# Mutating a nanobody against an S4 domain protein

The target is an RNA-binding S4 domain-containing protein from Thermotogales.

Target sequence: MRIDKFLKLSGLIKRRKVSQEMIKAKMVKRNGITLKAGSRISEGDVLEIEFYNKRLKIRVKNLDPKKPEYEVLEETRVWSDSP

Starting nanobody, numbered sequentially rather than by an antibody scheme: QVQLQESGGGLVQAGGSLTLSCAVSGLTGRPFGAGWFRQAPGKEREFVAAIYWYGGDTYYTDSVKGRFTISRDNAKNTVFLQMNSLKPEDTAVYYCAATRNPYDGDLDEEEAYAYWGQGTQVTVSS

The two are predicted to dock like this:
């Protein structure tokens, strides 16, 4: 399954366009390696997703075609530069 | 603090051109998205243009398509609005907006933006 499709279908990101922009922004990694827009993921993959104020580490549980599932392994707070 | 500073507004004759600039300072890193909104006298503020910073994809309201171009300079954290073929109905205060957070809606929504400039007046005379 493509990473942008996984992020959208799993509910991590509601809109596929936003997931694509996050990938272009290098906010999604697997094993320390930045994923590309065409990257495919597999069951058991550990992904790191960098948001503005947090980093999530997740494991891909399954790749169900309609609703793939993940588990949160770790959530790390990141320094905020908001007012 | 994060600050957005617009410049480049003014008075121009119909058919003319202006380039608006918006420098983003005080932000750690680069924006996720940036946009321009405008408010004419007696009207609600409306969406003009937006850009996803990293991918560079752009969006425009229908009335400005083909005339306006949004762009950004990664090195300067600056967003631009090139306005060509200006019409009197383009007269408004133009606001720059930016966000660092991924927003799961459309960038044509004001809710997408955490940071706003004070606005710059554009007046197009007939």
């Amino acid at each position: 399954m493509r990473i942008d499709k996984f992020l959208k279908l799993s509910g991590l990101i509601k809109r596929r366009k936003v997931s694509q922009e996050m990938i272009k922004a290098k906010m999604v990694k697997r094993n320390g390696i930045t994923l590309k827009a065409g990257s495919r993921i597999s069951e058991g993959d550990v992904l790191e997703i960098e948001f503005y104020n947090k980093r999530l580490k997740i494991r891909v549980k399954n790749l169900d075609p309609k609703k793939p599932e993940y588990e949160v392994l770790e959530e790390t707070r990141v320094w905020s530069d908001s007012p | 603090q994060v600050q957005l500073q617009e410049s480049g507004g003014g008075l121009v004759q119909a058919g003319g051109s202006l380039t608006l600039s918006c420098a983003v300072s005080g932000l750690t890193g680069r924006p996720f998205g940036a946009g321009w909104f405008r408010q004419a006298p007696g009207k609600e503020r409306e969406f003009v243009a937006a850009i996803y910073w990293y991918g560079g994809d752009t969006y425009y309201t229908d009335s400005v398509k083909g005339r306006f171009t949004i762009s950004r300079d990664n090195a300067k954290n600056t967003v631009f609005l090139q306005m060509n073929s200006l019409k009197p109905e383009d007269t408004a205060v133009y606001y720059c907006a930016a966000t660092r957070n991924p927003y799961d809606g459309d960038l044509d929504e004001e809710e997408a933006y955490a940071y706003w400039g004070q606005g710059t007046q554009v007046t197009v005379s007939s």

Every structure here is a computed model, and every binding outcome is a prediction rather than a measurement.

## T28Y/P102F/D104W

What do three new aromatic side chains do in the binder's CDR1 and CDR3 loops?

Result: T28Y/P102F/D104W is predicted to weaken binding relative to the starting design, our baseline. Originally, Pro102 rests against target Met22 and Met27, Asp104 hydrogen-bonds to the target backbone, and Thr28 makes no lasting contact. The variant cannot be placed reliably, and no single mutation can be blamed.

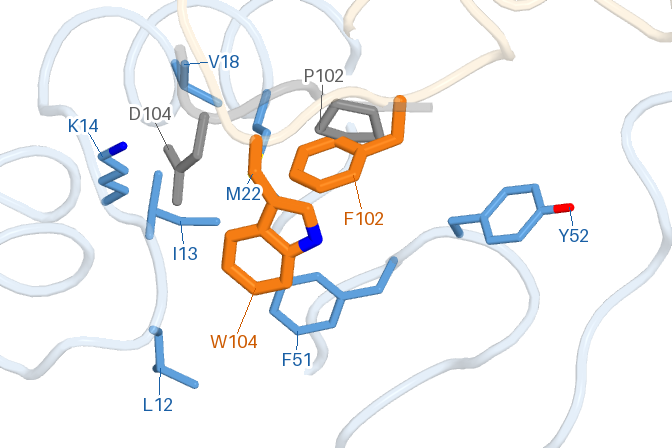
P102F and D104W near target Lys14, Met22 and Phe51, with old side chains gray, new ones orange and target residues blue. In every panel, a dashed line is a polar contact in that particular model; a bond that most other predictions lack is treated as absent in the text.

## D104W

How does the tryptophan fare alone?

Result: The calculation disfavors D104W. Binder Asp104 lies against target Ile13 and Lys14 and hydrogen-bonds to the backbone of Lys14 and Arg15. The new pose is uncertain, but a bulky indole probably cannot replace a small carboxylate that accepts backbone hydrogen bonds.

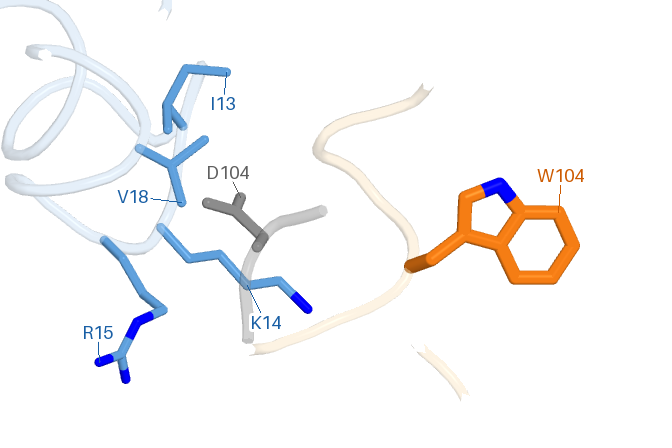
D104W overlaid on the baseline pose, beside target Ile13, Lys14 and Arg15.

## T28R/F32V/G105Q

What if CDR1 gains a charge and loses a ring while CDR3 gains a glutamine?

Result: T28R/F32V/G105Q is expected to weaken binding. In the baseline, Phe32 covers target Glu21, Met22 and Met27, while Gly105 grazes target Arg15 and Val18. Valine may be too short to cover the methionines, though the combined mutations and an unresolved pose leave the cause open.

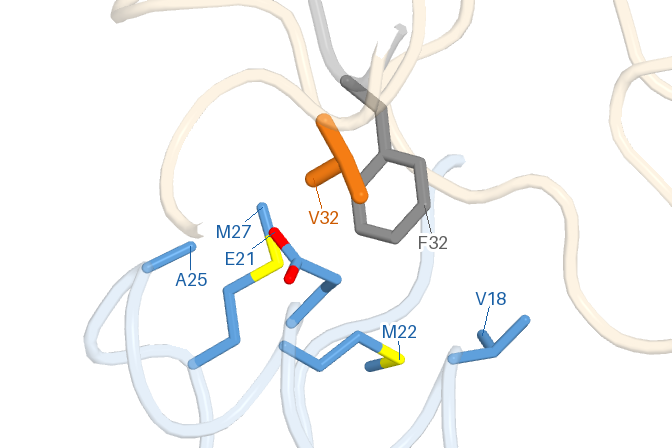
F32V among target Glu21, Met22 and Met27.

## F32L

Can leucine, a larger aliphatic residue, stand in for binder Phe32?

Result: F32L is disfavored by the calculation. No dependable pose emerges. Since leucine is also hydrophobic, the patch around target Met22 and Met27 may prefer the broad face of a ring, a common partner for methionine.

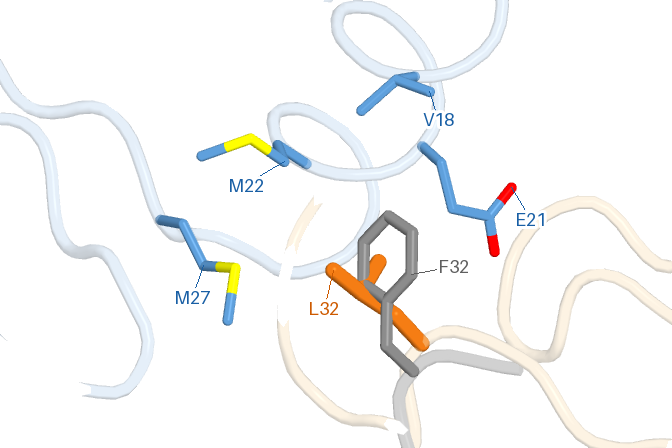
F32L beside target Val18, Glu21, Met22 and Met27.

## Y52N/Y54I/Y115N

What happens when three binder tyrosines are replaced?

Result: Y52N/Y54I/Y115N is predicted to weaken binding greatly. In CDR2, binder Tyr52 leans on target Lys17 and Glu21, and Tyr54 on target Lys24 and Ala25. In CDR3, Tyr115 meets target Pro83. Stripping away this aromatic surface plausibly costs packing, but the variant's placement is too uncertain to confirm it.

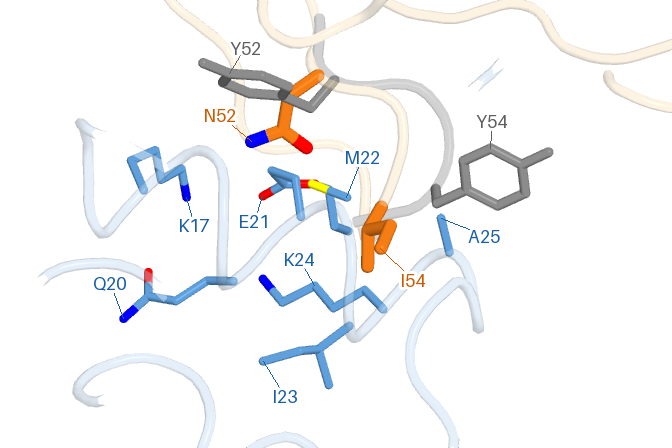
Y52N and Y54I overlaid on the baseline pose, along target Lys17, Glu21, Lys24 and Ala25.

## F32Y

What does adding a hydroxyl to binder Phe32 do?

Result: Predicted binding weakens with F32Y. The modeled complex is unreliable, but the hydroxyl may crowd the site or be costly to bury near target Met22 and Met27. Together with F32L, this suggests a preference for a nonpolar ring.

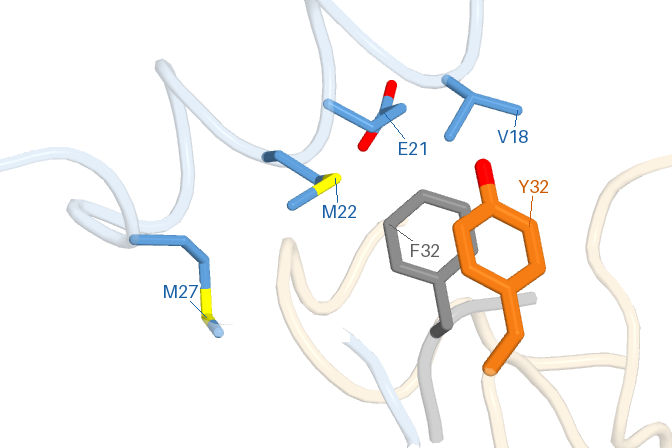
F32Y next to target Glu21, Met22 and Met27.

## G55S/N101G/P102V

How do three small substitutions across CDR2 and CDR3 play out?

Result: G55S/N101G/P102V is favored by the calculation and becomes the baseline. Ser55 hydrogen-bonds to target Glu21, as the glycine backbone did. Gly101 gives up asparagine's packing against target Tyr52, leaving only light contacts. Val102 keeps proline's contacts with target Met22 and Met27, adds Glu50 and Phe51, and forms backbone-to-backbone hydrogen bonds with target Glu50 and Tyr52.

Elsewhere, binder Tyr103 settles against target Tyr52, binder Trp116 reaches target Pro83, and binder Arg100 loses its salt bridge to target Asp81. Valine has the backbone NH that proline lacks, and a flexible glycine next door may help it pair with the target strand. The individual contributions are not separated.

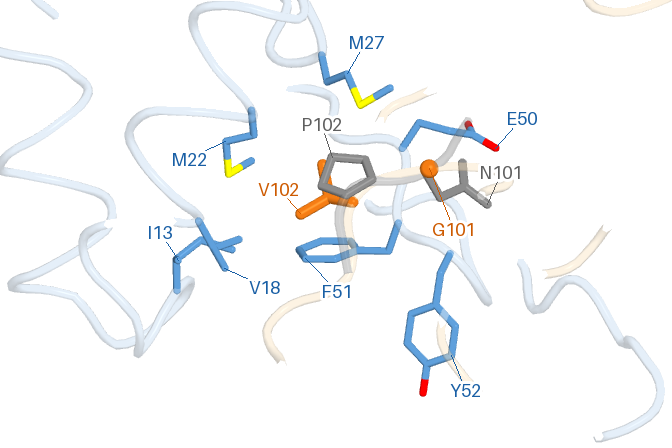
N101G and P102V near target Met22, Glu50, Phe51 and Tyr52, with the old binder overlaid on the new pose.

## D106G

How much does the charge on CDR3's Asp106 matter?

Result: D106G leaves predicted binding about the same and is not kept. The salt bridge to target Arg15 dwindles to a glancing contact. Binder Arg100 also loses both an attraction to target Glu50 and a repulsion from target Arg55. Surface salt bridges often contribute little because water competes for the charges, which may apply here.

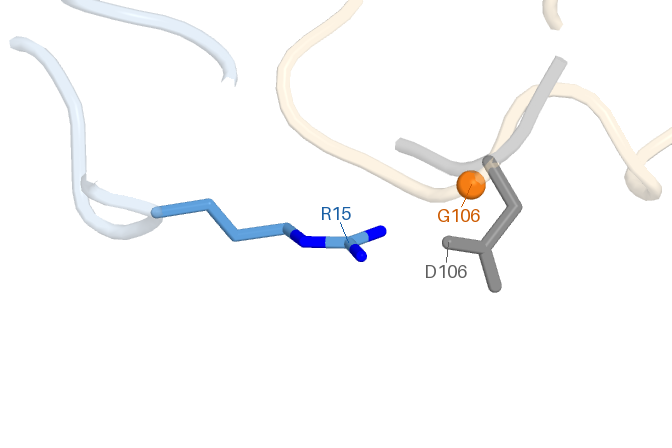
D106G beside target Arg15.

## Y52E

What about a glutamate at binder position 52, near target Lys17?

Result: The calculation strongly disfavors Y52E. The original ring lies against both Lys17 and Glu21 on the target helix. With no trustworthy new pose, the likely explanation is lost packing, plus repulsion where target Glu21 and binder Asp57 already bring negative charges together.

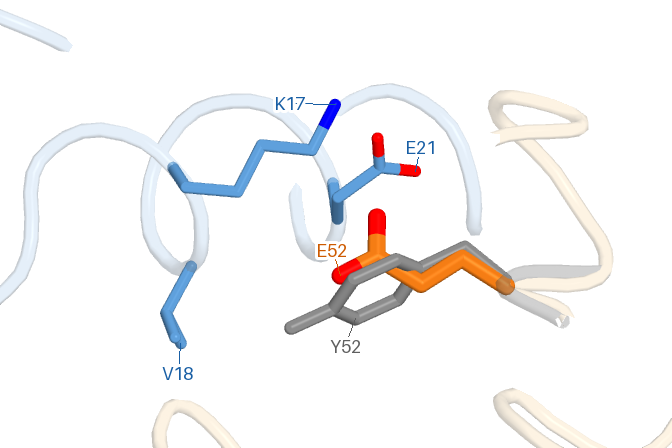
Y52E overlaid on the baseline pose, facing target Lys17, Val18 and Glu21.

## R100L

What follows from trading CDR3's Arg100 for a neutral leucine?

Result: R100L is predicted to strengthen binding and is carried forward. Arg100 forms a salt bridge with target Glu50 and contacts Val78, but also sits near the target's positive Arg55. Leu100 merely brushes target Met27, and binder Trp116 loses its contact with target Pro83. With so little new packing, the gain may come from relieving charge repulsion.

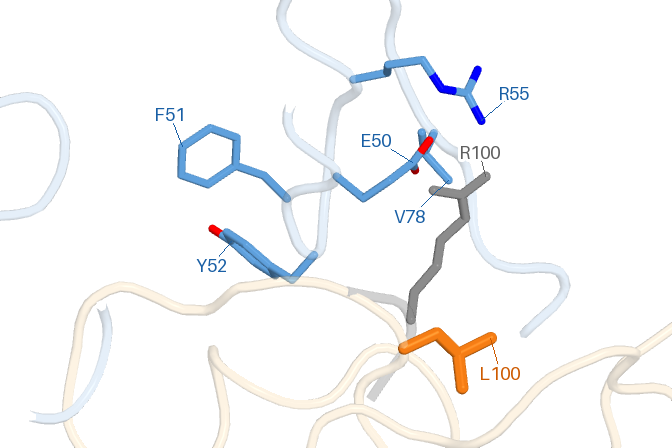
R100L with target Glu50, Arg55 and Val78.

## T99V/Y103I/A114M

How does CDR3 respond to three aliphatic replacements?

Result: T99V/Y103I/A114M sharply weakens predicted binding. In the baseline, Thr99 skims target Tyr52, Tyr103 rests against that same residue, and the Ala114 backbone hydrogen-bonds to target Ser80. The variant finds no convincing pose, so its contacts cannot show which change matters.

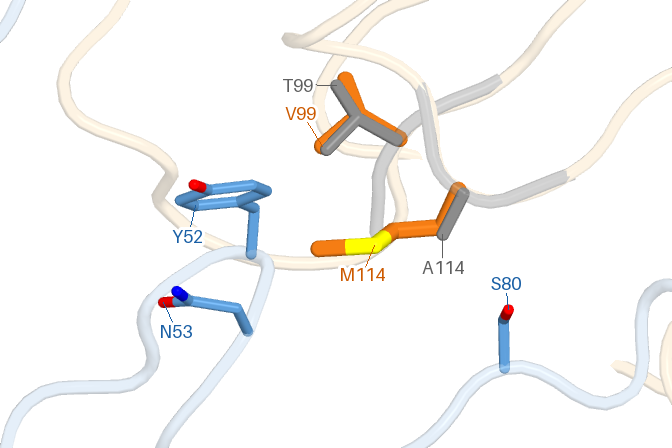
T99V and A114M overlaid on the baseline pose, near target Tyr52, Asn53 and Ser80.

## P31I/Y103I/G105L

What if Y103I comes with hydrophobic changes at binder positions 31 and 105?

Result: The calculation is roughly indifferent to P31I/Y103I/G105L, and the baseline stays. Ile103 still contacts target Tyr52, Ile31 newly grazes target Met27, and Leu105, like glycine, only skims target Arg15 and Val18. In CDR1, Arg30 gains hydrogen bonds to the backbone of target Ala25 and Lys26, so gains and losses may cancel.

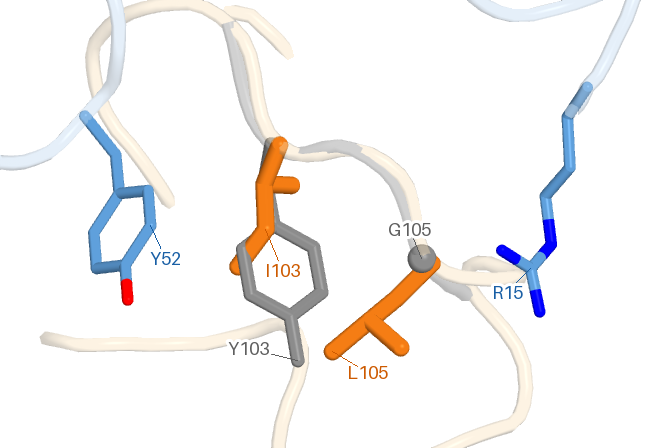
Y103I and G105L with target Arg15 and Tyr52.

## G105L/D108Y/A114M

What do larger side chains at these three CDR3 positions do?

Result: G105L/D108Y/A114M is heavily disfavored by the calculation. Leu105 remains a marginal contact, position 108 has no stable partner before or after, and Met114 exchanges the hydrogen bond to target Ser80 for packing against target Tyr52.

Binder Val102 loses its packing with target Met27 and Glu50 and its backbone bond to Glu50. That loss seems to outweigh new contacts, including binder Tyr59 with target Lys17 and binder Glu109 with target Arg15.

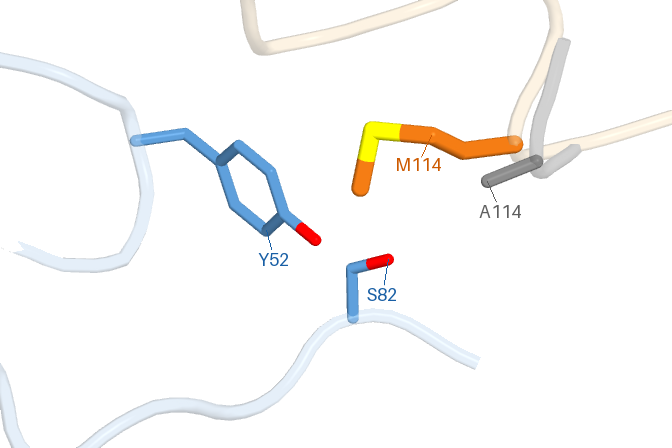
A114M near target Tyr52 and Ser82, with the old binder overlaid on the new pose.

## G105H

What happens when binder Gly105 alone becomes histidine?

Result: G105H is predicted to weaken binding substantially. Histidine touches target Arg15 and Val18 only lightly, as glycine does. Again binder Tyr59 and Glu109 find target partners while Val102 loses its packing and backbone bond with target Glu50. Histidine may shift the loop, although the neutral variant containing Leu105 suggests a side chain here can sometimes be accommodated.

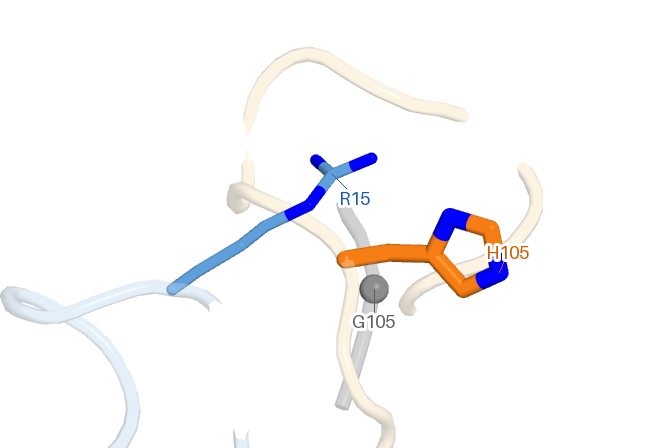
G105H beside target Arg15.

## V102N/Y103L/A114H

How does CDR3 fare with an amide at 102, a leucine at 103 and a histidine at 114?

Result: Predicted binding falls steeply with V102N/Y103L/A114H. In the baseline, Val102 nestles against target Met22, Met27 and Phe51, Tyr103 meets target Tyr52, and Ala114 bonds to target Ser80. Polar asparagine probably suits valine's hydrophobic surroundings poorly, but with three mutations and no reliable pose, that remains a guess.

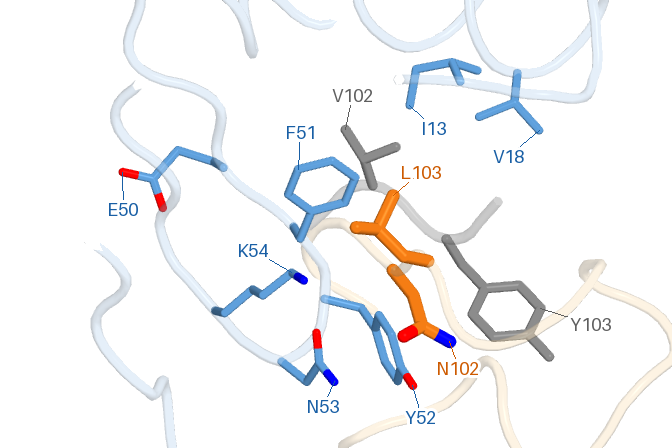
V102N and Y103L overlaid on the baseline pose, near target Glu50, Phe51 and Tyr52.

## T99V

Does swapping the hydroxyl of binder Thr99 for a methyl matter?

Result: The calculation favors T99V, which joins the baseline. Both residues make only faint contact with target Tyr52, but binder Glu111 now lies against that tyrosine. The benefit may be indirect, through the shape of CDR3, and is invisible in the earlier T99V/Y103I/A114M combination.

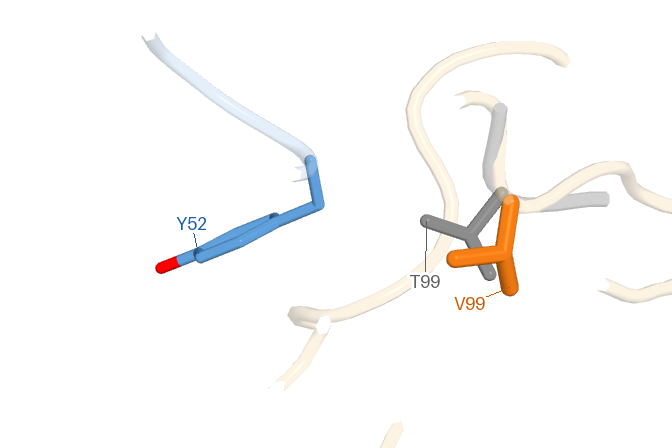
T99V beside target Tyr52.

## Y103I

What does isoleucine at binder position 103 do as a single mutation?

Result: Y103I is strongly disfavored by the calculation, so the baseline stands. Isoleucine still rests against target Tyr52, but binder Glu111 loses both its hydrogen bond and its packing with that residue. The ring of Tyr103 may help organize this cluster. In the roughly neutral P31I/Y103I/G105L variant, other contacts may have compensated, or the ring may have mattered less before T99V.

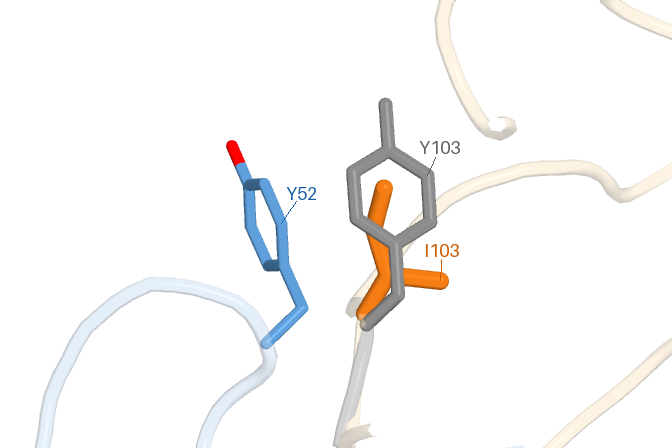
Y103I next to target Tyr52.

## The final design: G55S/T99V/R100L/N101G/P102V

The best design overall carries G55S/T99V/R100L/N101G/P102V. It is predicted to bind far more strongly than the starting nanobody, and its interface is modeled with confidence.

Final sequence: QVQLQESGGGLVQAGGSLTLSCAVSGLTGRPFGAGWFRQAPGKEREFVAAIYWYSGDTYYTDSVKGRFTISRDNAKNTVFLQMNSLKPEDTAVYYCAAVLGVYDGDLDEEEAYAYWGQGTQVTVSS

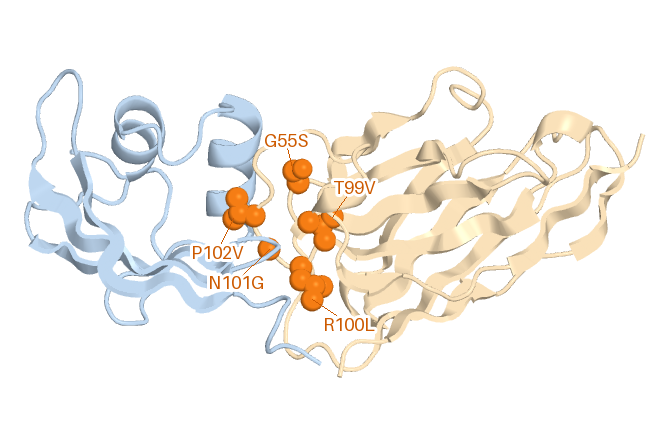
The final complex, with the target pale blue, the binder pale orange and the side chains that differ from the start as orange spheres.

## What this target wants from a binder

The predictions favor a CDR3 that pairs its backbone with target Glu50 and Tyr52. Binder Val102, introduced alongside Gly101 and Ser55, supplies a free backbone NH and a compact hydrophobic side chain for target Met22, Met27 and Phe51. Nearby, the calculation prefers nonpolar Val99 and Leu100, an aromatic Tyr103 that joins Glu111 against target Tyr52, and a small hydrogen-bond acceptor, Asp104, facing the backbone of target Lys14 and Arg15.

Along the target helix, the models favor rings: binder Phe32 over the methionines and binder Tyr52 against target Lys17 and Glu21. Binder Tyr54 and Ser55 add contacts there, though neither is tested alone. The salt bridge from binder Asp106 appears dispensable.

In the binder, the predictions argue against leucine or tyrosine at 32, glutamate at 52, arginine at 100, isoleucine alone at 103, tryptophan at 104 and histidine at 105. Every variant that enlarges Ala114 is also disfavored, although each carries other mutations. New peripheral contacts do not appear to make up for loosening Val102 from the target strand.